How do you hold on to a surface that is greasy in the middle and charged at the rim? That is the problem posed by this helical site on protein unc-45 homolog A, where leucines and valines lie between glutamates and arginines. All the structures and outcomes here come from computation, and none from an assay.

The target sequence: MSQDSSALREEGNNHFKAGDVQQALTCYTKALKISDCPSESAVLYRNRSACYLKLEDYTKAEEDATKSLDVDPGDIKARFRRAQALQKLGRLDQAFMDVQKCAQLEPKNKAFQDLLRQLGAQIQQKATQLSSTDSRVQQMFKLLLDSSAPIADRQKAAQNLVVLSREDAGAEQIFRNDGVKLLQNLLESKQEELILSALRTLVGLCTGHQSRTEFGHP

The starting minibinder: MSRREELAQRVQALLDTGKPTPVGREMLEEAQEPLHNSPGLPEERQQWIYSFLEVLIRMLEKEVAAAS

A model of the two together, with the target as the first chain:
Amino acid sequence: MSQDSSALREEGNNHFKAGDVQQALTCYTKALKISDCPSESAVLYRNRSACYLKLEDYTKAEEDATKSLDVDPGDIKARFRRAQALQKLGRLDQAFMDVQKCAQLEPKNKAFQDLLRQLGAQIQQKATQLSSTDSRVQQMFKLLLDSSAPIADRQKAAQNLVVLSREDAGAEQIFRNDGVKLLQNLLESKQEELILSALRTLVGLCTGHQSRTEFGHP
Amino acid sequence: MSRREELAQRVQALLDTGKPTPVGREMLEEAQEPLHNSPGLPEERQQWIYSFLEVLIRMLEKEVAAAS
């Protein structure tokens, strides 16, 4: 009770500079419990988010950075720390928007420009991977629907479809590419191996849980 | 009784007859897992799966009936 929040914040800063991240975290947490000033709490949340970044607790780092920004939306340090946490959480579009705001305020800041480039590359890499999976699924559908194609090619495509159905991206693209119609065509083919592949594809599609259907964002 | 439960009962009934061919039995056994695991999917996708399995089950029911 005799300690004031500012003294605890400075003690936490000293621990953070010394590399004692857990002790810094403890100091900032104690300071937050006794702080009754919103602007001081915003600084404390920002500083604690830096601790959580170093501890690789990106969920808590994002939460604290957001609490800081709720009070002081113009805090570039808090916004950059949220962007770093969001990057590690895979929420790349949100991270990009935060760094973009930082770069608008400090256009020559190298750290902001470096993170923008990293995020742009990550977003492009994800888009390329999704397009490649979609293209593979479409090629397999073409072979499987073409009754004049060699049976060995159709059987191989059917086996590859089973493998893709076990992966989140493959399962999603099978659903998006009218997989119902494809699997019904395989059933009507009266080719026992194609029918079994259709059933095994259904098995793979059903290994998805609520987390799979929720995972399809960002 | 739900659509899923009805389809599951029809699969088990066919298996219990012992009349499906070895491949037909394998198809029925493979169908059991989508029926068991489908409640974890969105409702639209569940009904999609049940429609496919209905066609398969009807095909096998006709084959068992014809083989008497």

The binder has 68 residues, so any higher number belongs to the target. It meets the site mainly with its second and third helices. Each variant is compared with the current lead, initially the starting design.

Could Ala31Ser with Phe52Ile give the binder a tighter hold? Ala31, in the second helix, grazes the target's Leu199. Phe52, in the third, nestles among Leu183, Gln184, Leu187, Ala198, Leu199 and Leu202. No, the predicted hold stays similar, and the lead stands. Ser31 makes no lasting contact, while Ile52 keeps Leu183, Leu187 and Leu202 and adds Val180. A branched hydrocarbon may be a passable substitute for the ring, though neither mutation is tested alone.

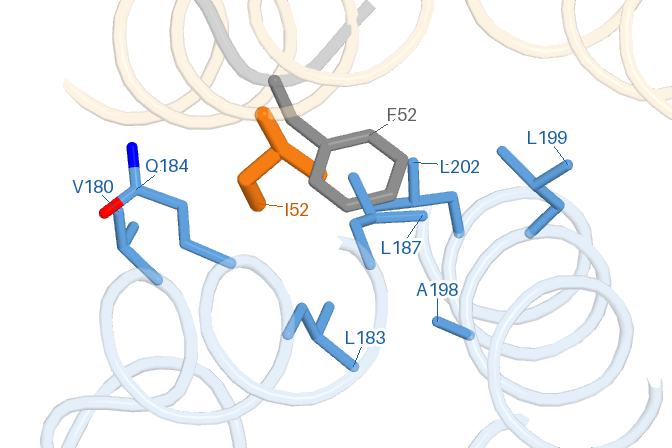
Phe52Ile beside the target's Val180, Leu183, Leu187 and Leu202, with the old side chain gray, the new one orange and target residues blue. Dashes in these pictures mark polar contacts in a single prediction; the text counts only contacts that most of the models share.

What's the verdict on Pro20Val with Ile49Leu? Pro20 sits in a loop with no stable target contact, and Ile49, in the third helix, brushes Leu202 and Cys206. Favourable: predicted binding improves, and this becomes the current lead. The new side chains touch no more than the old ones, but the binder's Thr21 gains a hydrogen bond to Glu192, and its Val23 reaches Leu196. Replacing proline may let the loop settle differently, but the credit cannot be divided.

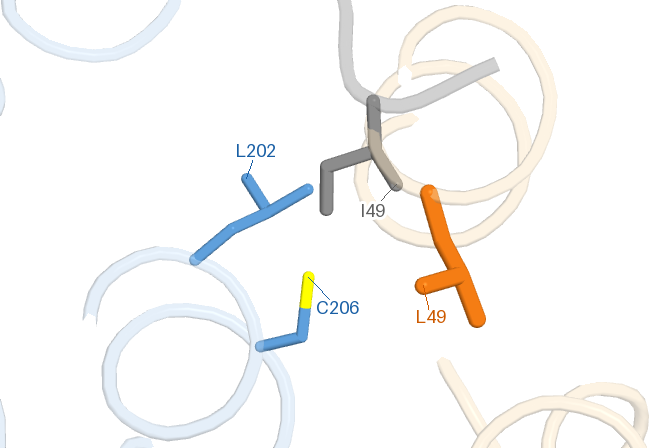
Ile49Leu with the target's Leu202 and Cys206.

How does a variant with Leu41Phe and Phe52His compare? Leu41, in a loop, rests against Cys206, and Phe52 occupies its leucine-lined pocket. It is predicted to bind far more weakly, and is dropped. Phe41 still meets Cys206. His52 hydrogen-bonds to the backbone of Val180 but leaves Ala198 and Leu199. Burying a polar ring among hydrocarbons is a plausible cost, though Phe41 may share the blame.

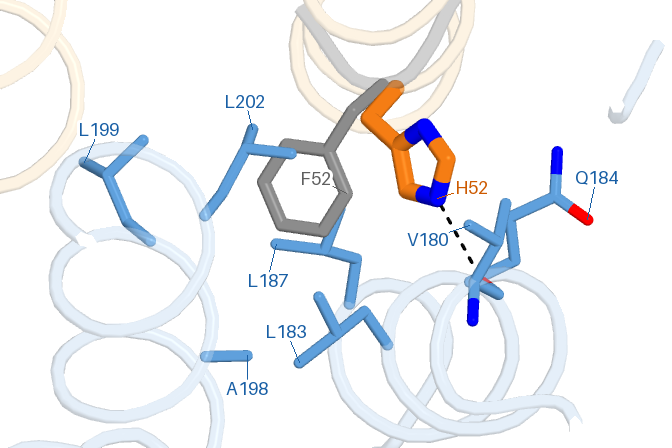
Phe52His with the target's Val180, Leu187, Ala198, Leu199 and Leu202.

Would Glu30Leu bind more tightly or more loosely? Glu30, in the second helix, forms a salt bridge with the target's Arg200. More loosely, by prediction, so the glutamate stays. Leu30 lies against Leu199 and Arg200, while the binder's Met27 loses Leu196 and Thr21 loses its hydrogen bond. A bulky, greasy side chain may be a poor neighbour for this charged edge.

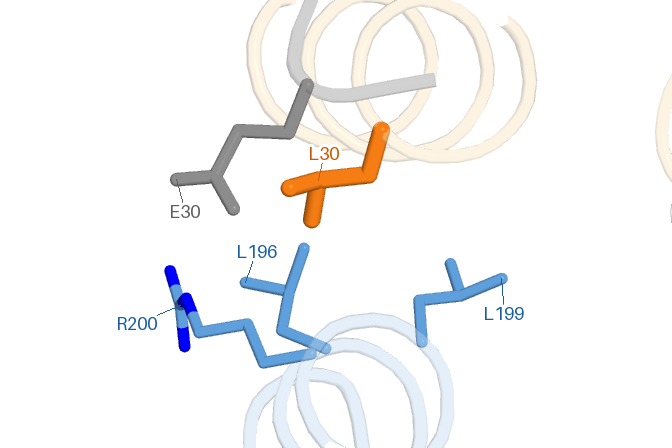
Glu30Leu with the target's Leu196, Leu199 and Arg200.

Could Met59Lys tighten the hold? Met59, in the third helix, leans on the target's Ile195. Yes, the modelled hold is tighter, and Lys59 joins Val20 and Leu49 in the current lead. Lysine touches the same Ile195 and nothing else changes, so the contacts do not explain the gain. Perhaps its hydrocarbon stem does methionine's job while its charged tip sits comfortably in water.

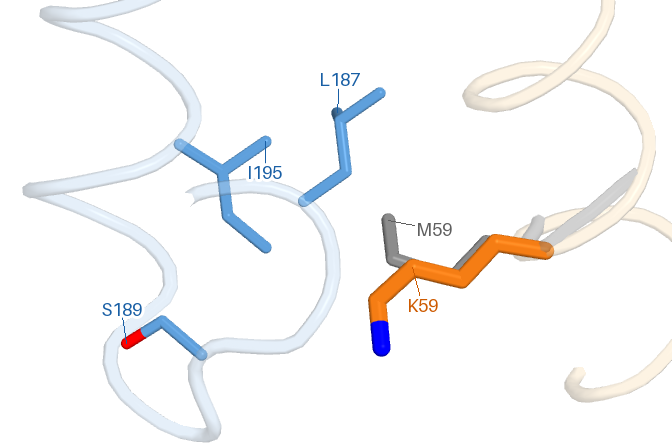
Met59Lys with the target's Leu187, Ser189 and Ile195.

What should we make of Glu30Thr, which replaces the binder's salt-bridge partner for Arg200? Neutral: computed binding is about the same, and the lead is kept. Thr30 touches Leu199, and the binder's Val23 picks up Glu193. The salt bridge is apparently dispensable when a small polar residue takes over, so its loss alone is unlikely to explain the leucine result.

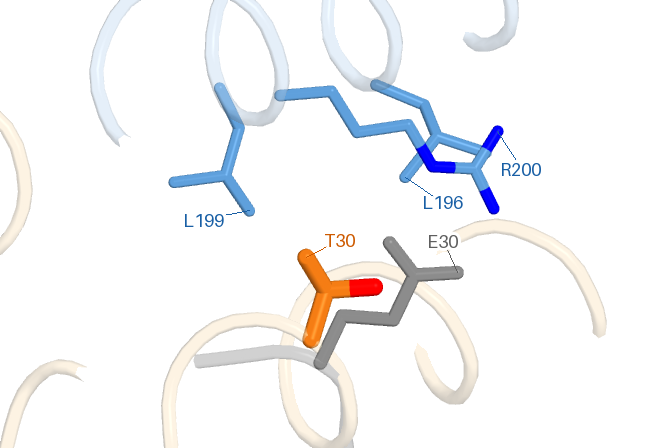
Glu30Thr with the target's Leu196, Leu199 and Arg200.

How does Glu30Leu fare now that Lys59 is present? Once more, the outgoing glutamate pairs with Arg200. The variant is predicted to bind more weakly than the lead, and is set aside. Leu30 again meets Leu199 and Arg200, but the binder sits differently and Thr21 parts from Glu192. The same answer in both backgrounds suggests that leucine itself fits this edge badly.

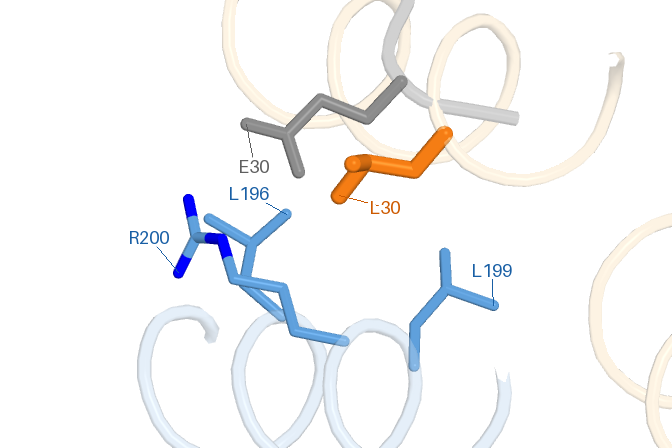
Glu30Leu in the Lys59 background, with the target's Leu196, Leu199 and Arg200.

Is the grip tighter or looser with Met27Lys? Met27, in the second helix, stretches across the target's Glu192, Ile195, Leu196 and Leu199. Far looser, the prediction says, and methionine stays. Lys27 makes a salt bridge with Glu192 and keeps Ile195, but abandons both leucines. The swap that helped at position 59 probably fails here because this side chain has a broad hydrophobic patch to cover.

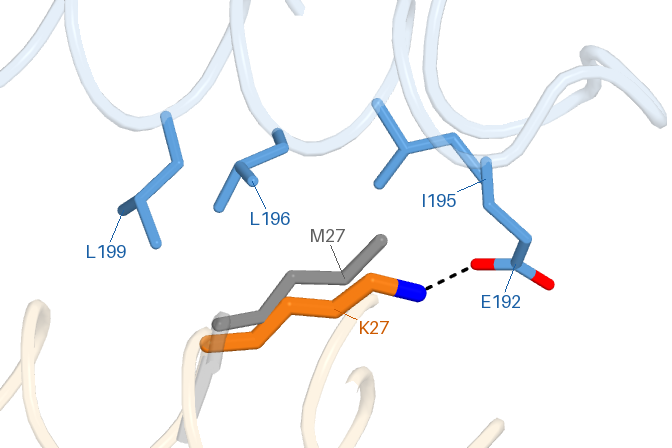
Met27Lys with the target's Glu192, Ile195, Leu196 and Leu199.

Might Phe52Met give a firmer hold? The outgoing ring spans its pocket, from Leu183 and Leu187 across to Ala198, Leu199 and Leu202. No, the predicted hold is much looser, and the lead remains. Met52 misses Ala198 and Leu199, and the binder moves on the target. Yet Ile52 missed those residues without an evident penalty, so methionine's flexibility and shape may matter more than the lost contacts.

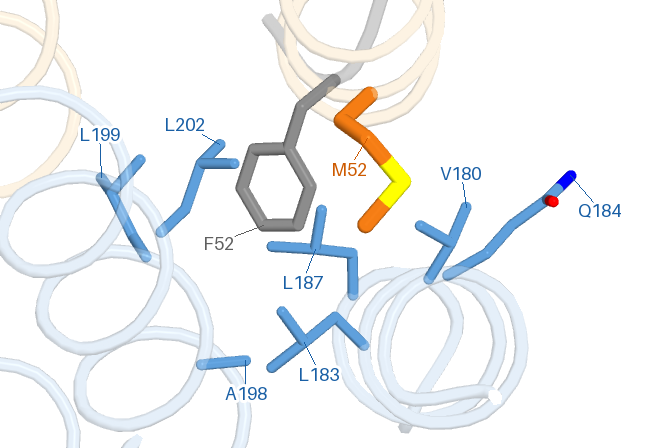
Phe52Met with the target's Leu183, Leu187, Ala198, Leu199 and Leu202.

What's the verdict on Glu30Pro, another replacement for the glutamate facing Arg200? Very unfavourable, with much weaker computed binding, so it is discarded. Pro30 only skims Val203, the binder changes position, and Thr21 and Met27 both lose Glu192. Proline cannot donate the backbone hydrogen bond a helix needs, so it probably distorts the second helix.

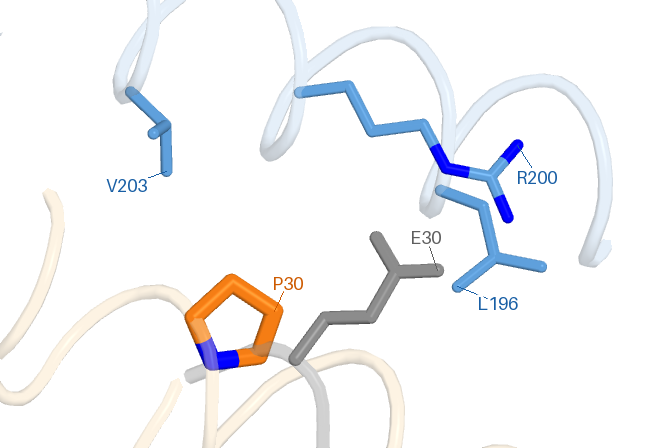
Glu30Pro with the target's Leu196, Arg200 and Val203.

How does Val23Thr with Phe52Val measure up? Val23, in the second helix, contacts Glu192 and Leu196, while Phe52 fills the central pocket. This pair is predicted to bind far more weakly, and neither is kept. Thr23 retains only Glu192, Val52 falls short of Leu187, Ala198 and Leu199, and the binder is displaced. Valine may be too small for the pocket and threonine too polar for Leu196, but their effects cannot be separated.

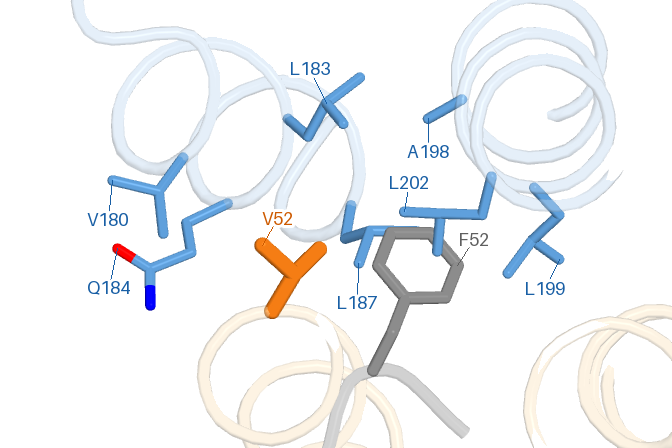
Phe52Val with the target's Val180, Leu183, Leu187, Leu199 and Leu202.

Would you expect tighter or looser binding from Pro34Ala? Pro34, in the second helix, sits against the target's Val203. Neither: it is modelled to bind about as well, and proline stays. Ala34 makes only glancing contact with Val203, while Glu30 gains Leu199. Either this contact is worth little, or alanine's liking for helices offsets the loss.

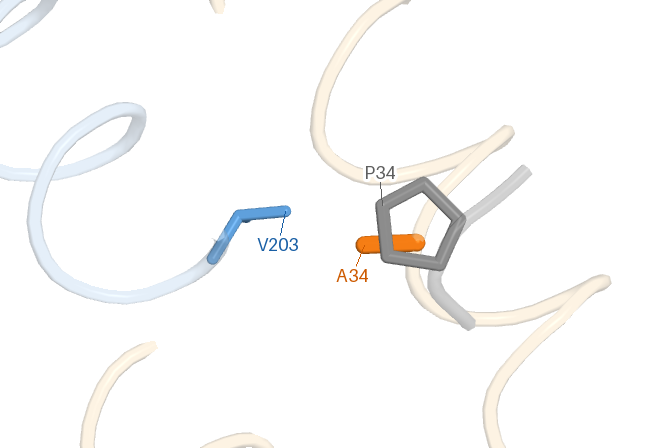
Pro34Ala with the target's Val203.

Could Met27Tyr with Pro34Trp strengthen the hold? Met27 covers Glu192, Ile195, Leu196 and Leu199, and Pro34 touches Val203. No, the predicted hold is far looser, and both are dropped. Trp34 spreads over Leu199, Arg200 and Val203, but Tyr27 keeps only Leu196, and Thr21 and Val23 lose Glu192. The large rings may keep the helix from seating closely, though either could be responsible.

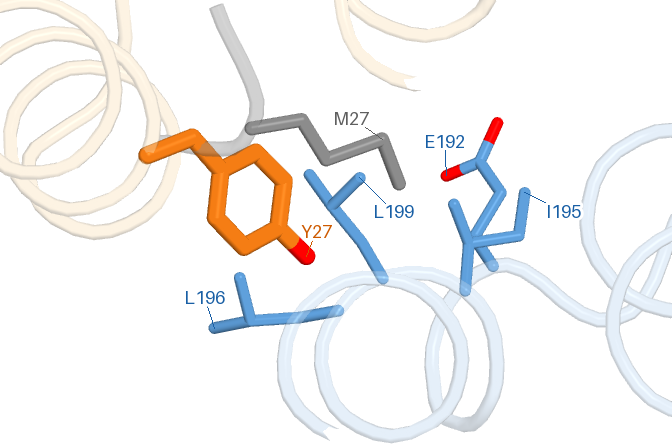
Met27Tyr with the target's Glu192, Ile195, Leu196 and Leu199.

What about Met27Arg, replacing the methionine that lies over Ile195, Leu196 and Leu199? Strongly unfavourable: predicted binding is much weaker, and the lead holds. No reliable placement of the binder emerges, so new contacts cannot be described. Together with the lysine result, this suggests that the patch resists a positive charge, despite the nearby Glu192.

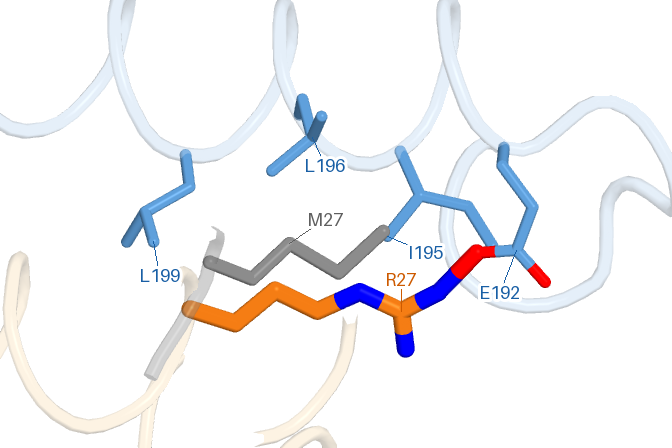
Met27Arg with the target's Glu192, Ile195, Leu196 and Leu199.

How does Phe52Tyr compare, adding a hydroxyl to the ring in the leucine-lined pocket? It is computed to bind more weakly, so phenylalanine stays. Tyr52 keeps Leu187, Ala198, Leu199 and Leu202 and hydrogen-bonds to the backbone of Ile195 and Leu199, but loses Leu183 and Gln184. Those bonds probably do not repay the cost of taking a hydroxyl out of water.

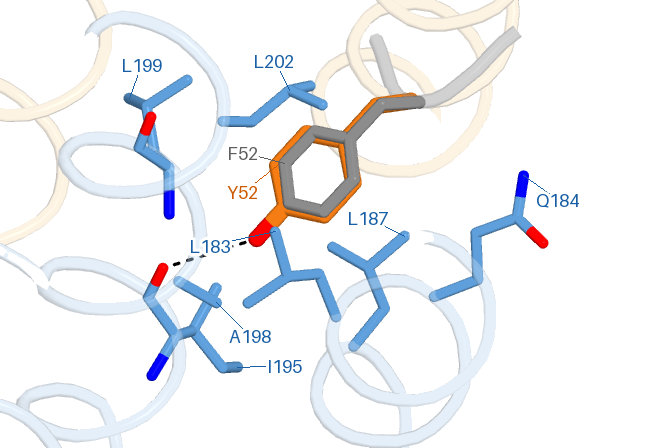
Phe52Tyr with the target's Leu183, Leu187, Ile195, Leu199 and Leu202.

Does Leu49Ile, restoring the starting residue, bind more tightly or more loosely? Leu49 makes only faint contact with Leu202 and Cys206. More tightly, by prediction, and it becomes the current lead. The binder resettles, with Ile49 firmly against Val180, Leu202 and Cys206, and Pro34 reaching Leu202. Isoleucine's branching seems to suit this arrangement, even though Thr21 loses its bond to Glu192. That hints that Val20 drove the earlier paired gain, although it is never tried alone.

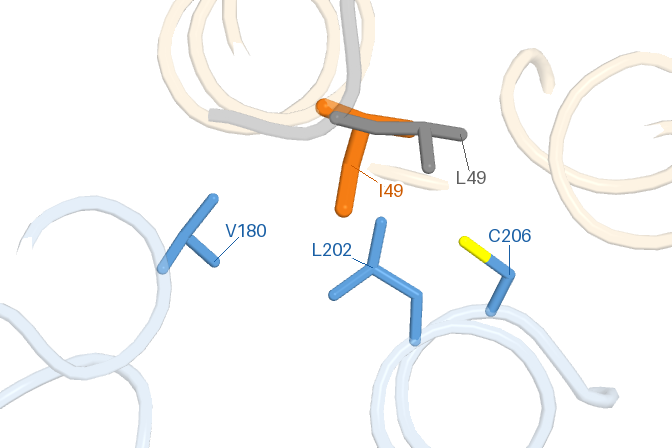
Leu49Ile with the target's Val180, Leu202 and Cys206, the old binder overlaid on the new pose.

This is the best design overall. It differs from the start only by Pro20Val and Met59Lys, and is predicted to bind far better, through a confidently modelled interface.

Its sequence: MSRREELAQRVQALLDTGKVTPVGREMLEEAQEPLHNSPGLPEERQQWIYSFLEVLIRKLEKEVAAAS

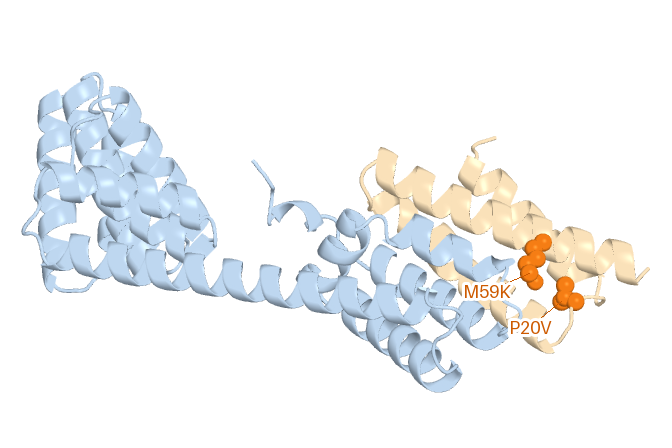
The whole final complex, with the target pale blue, the binder pale orange and side chains that differ from the start as orange spheres.

So what does this target want from a binder? The predictions favor a close-fitting hydrophobic core: Phe52 in the pocket around Leu187, Leu199 and Leu202, Met27 across Ile195, Leu196 and Leu199, and Ile49 against Val180, Leu202 and Cys206. The binder's Trp48 and Leu56 add hydrophobic contacts, and Glu26 and Arg45 pair with the target's Arg200 and Glu172, though none of these is varied. At the margins, the predictions favor lysine at 59, now resting on Leu187, and probably valine at 20. They accept glutamate or threonine at 30, and proline or alanine at 34.

They disfavor positive charge at 27, leucine or proline at 30, and methionine or tyrosine at 52. Histidine and valine at 52, and large rings at 27 and 34, are suspect on the evidence of paired mutations. In these models, a new hydrogen bond or salt bridge does not make up for disturbing the hydrophobic core.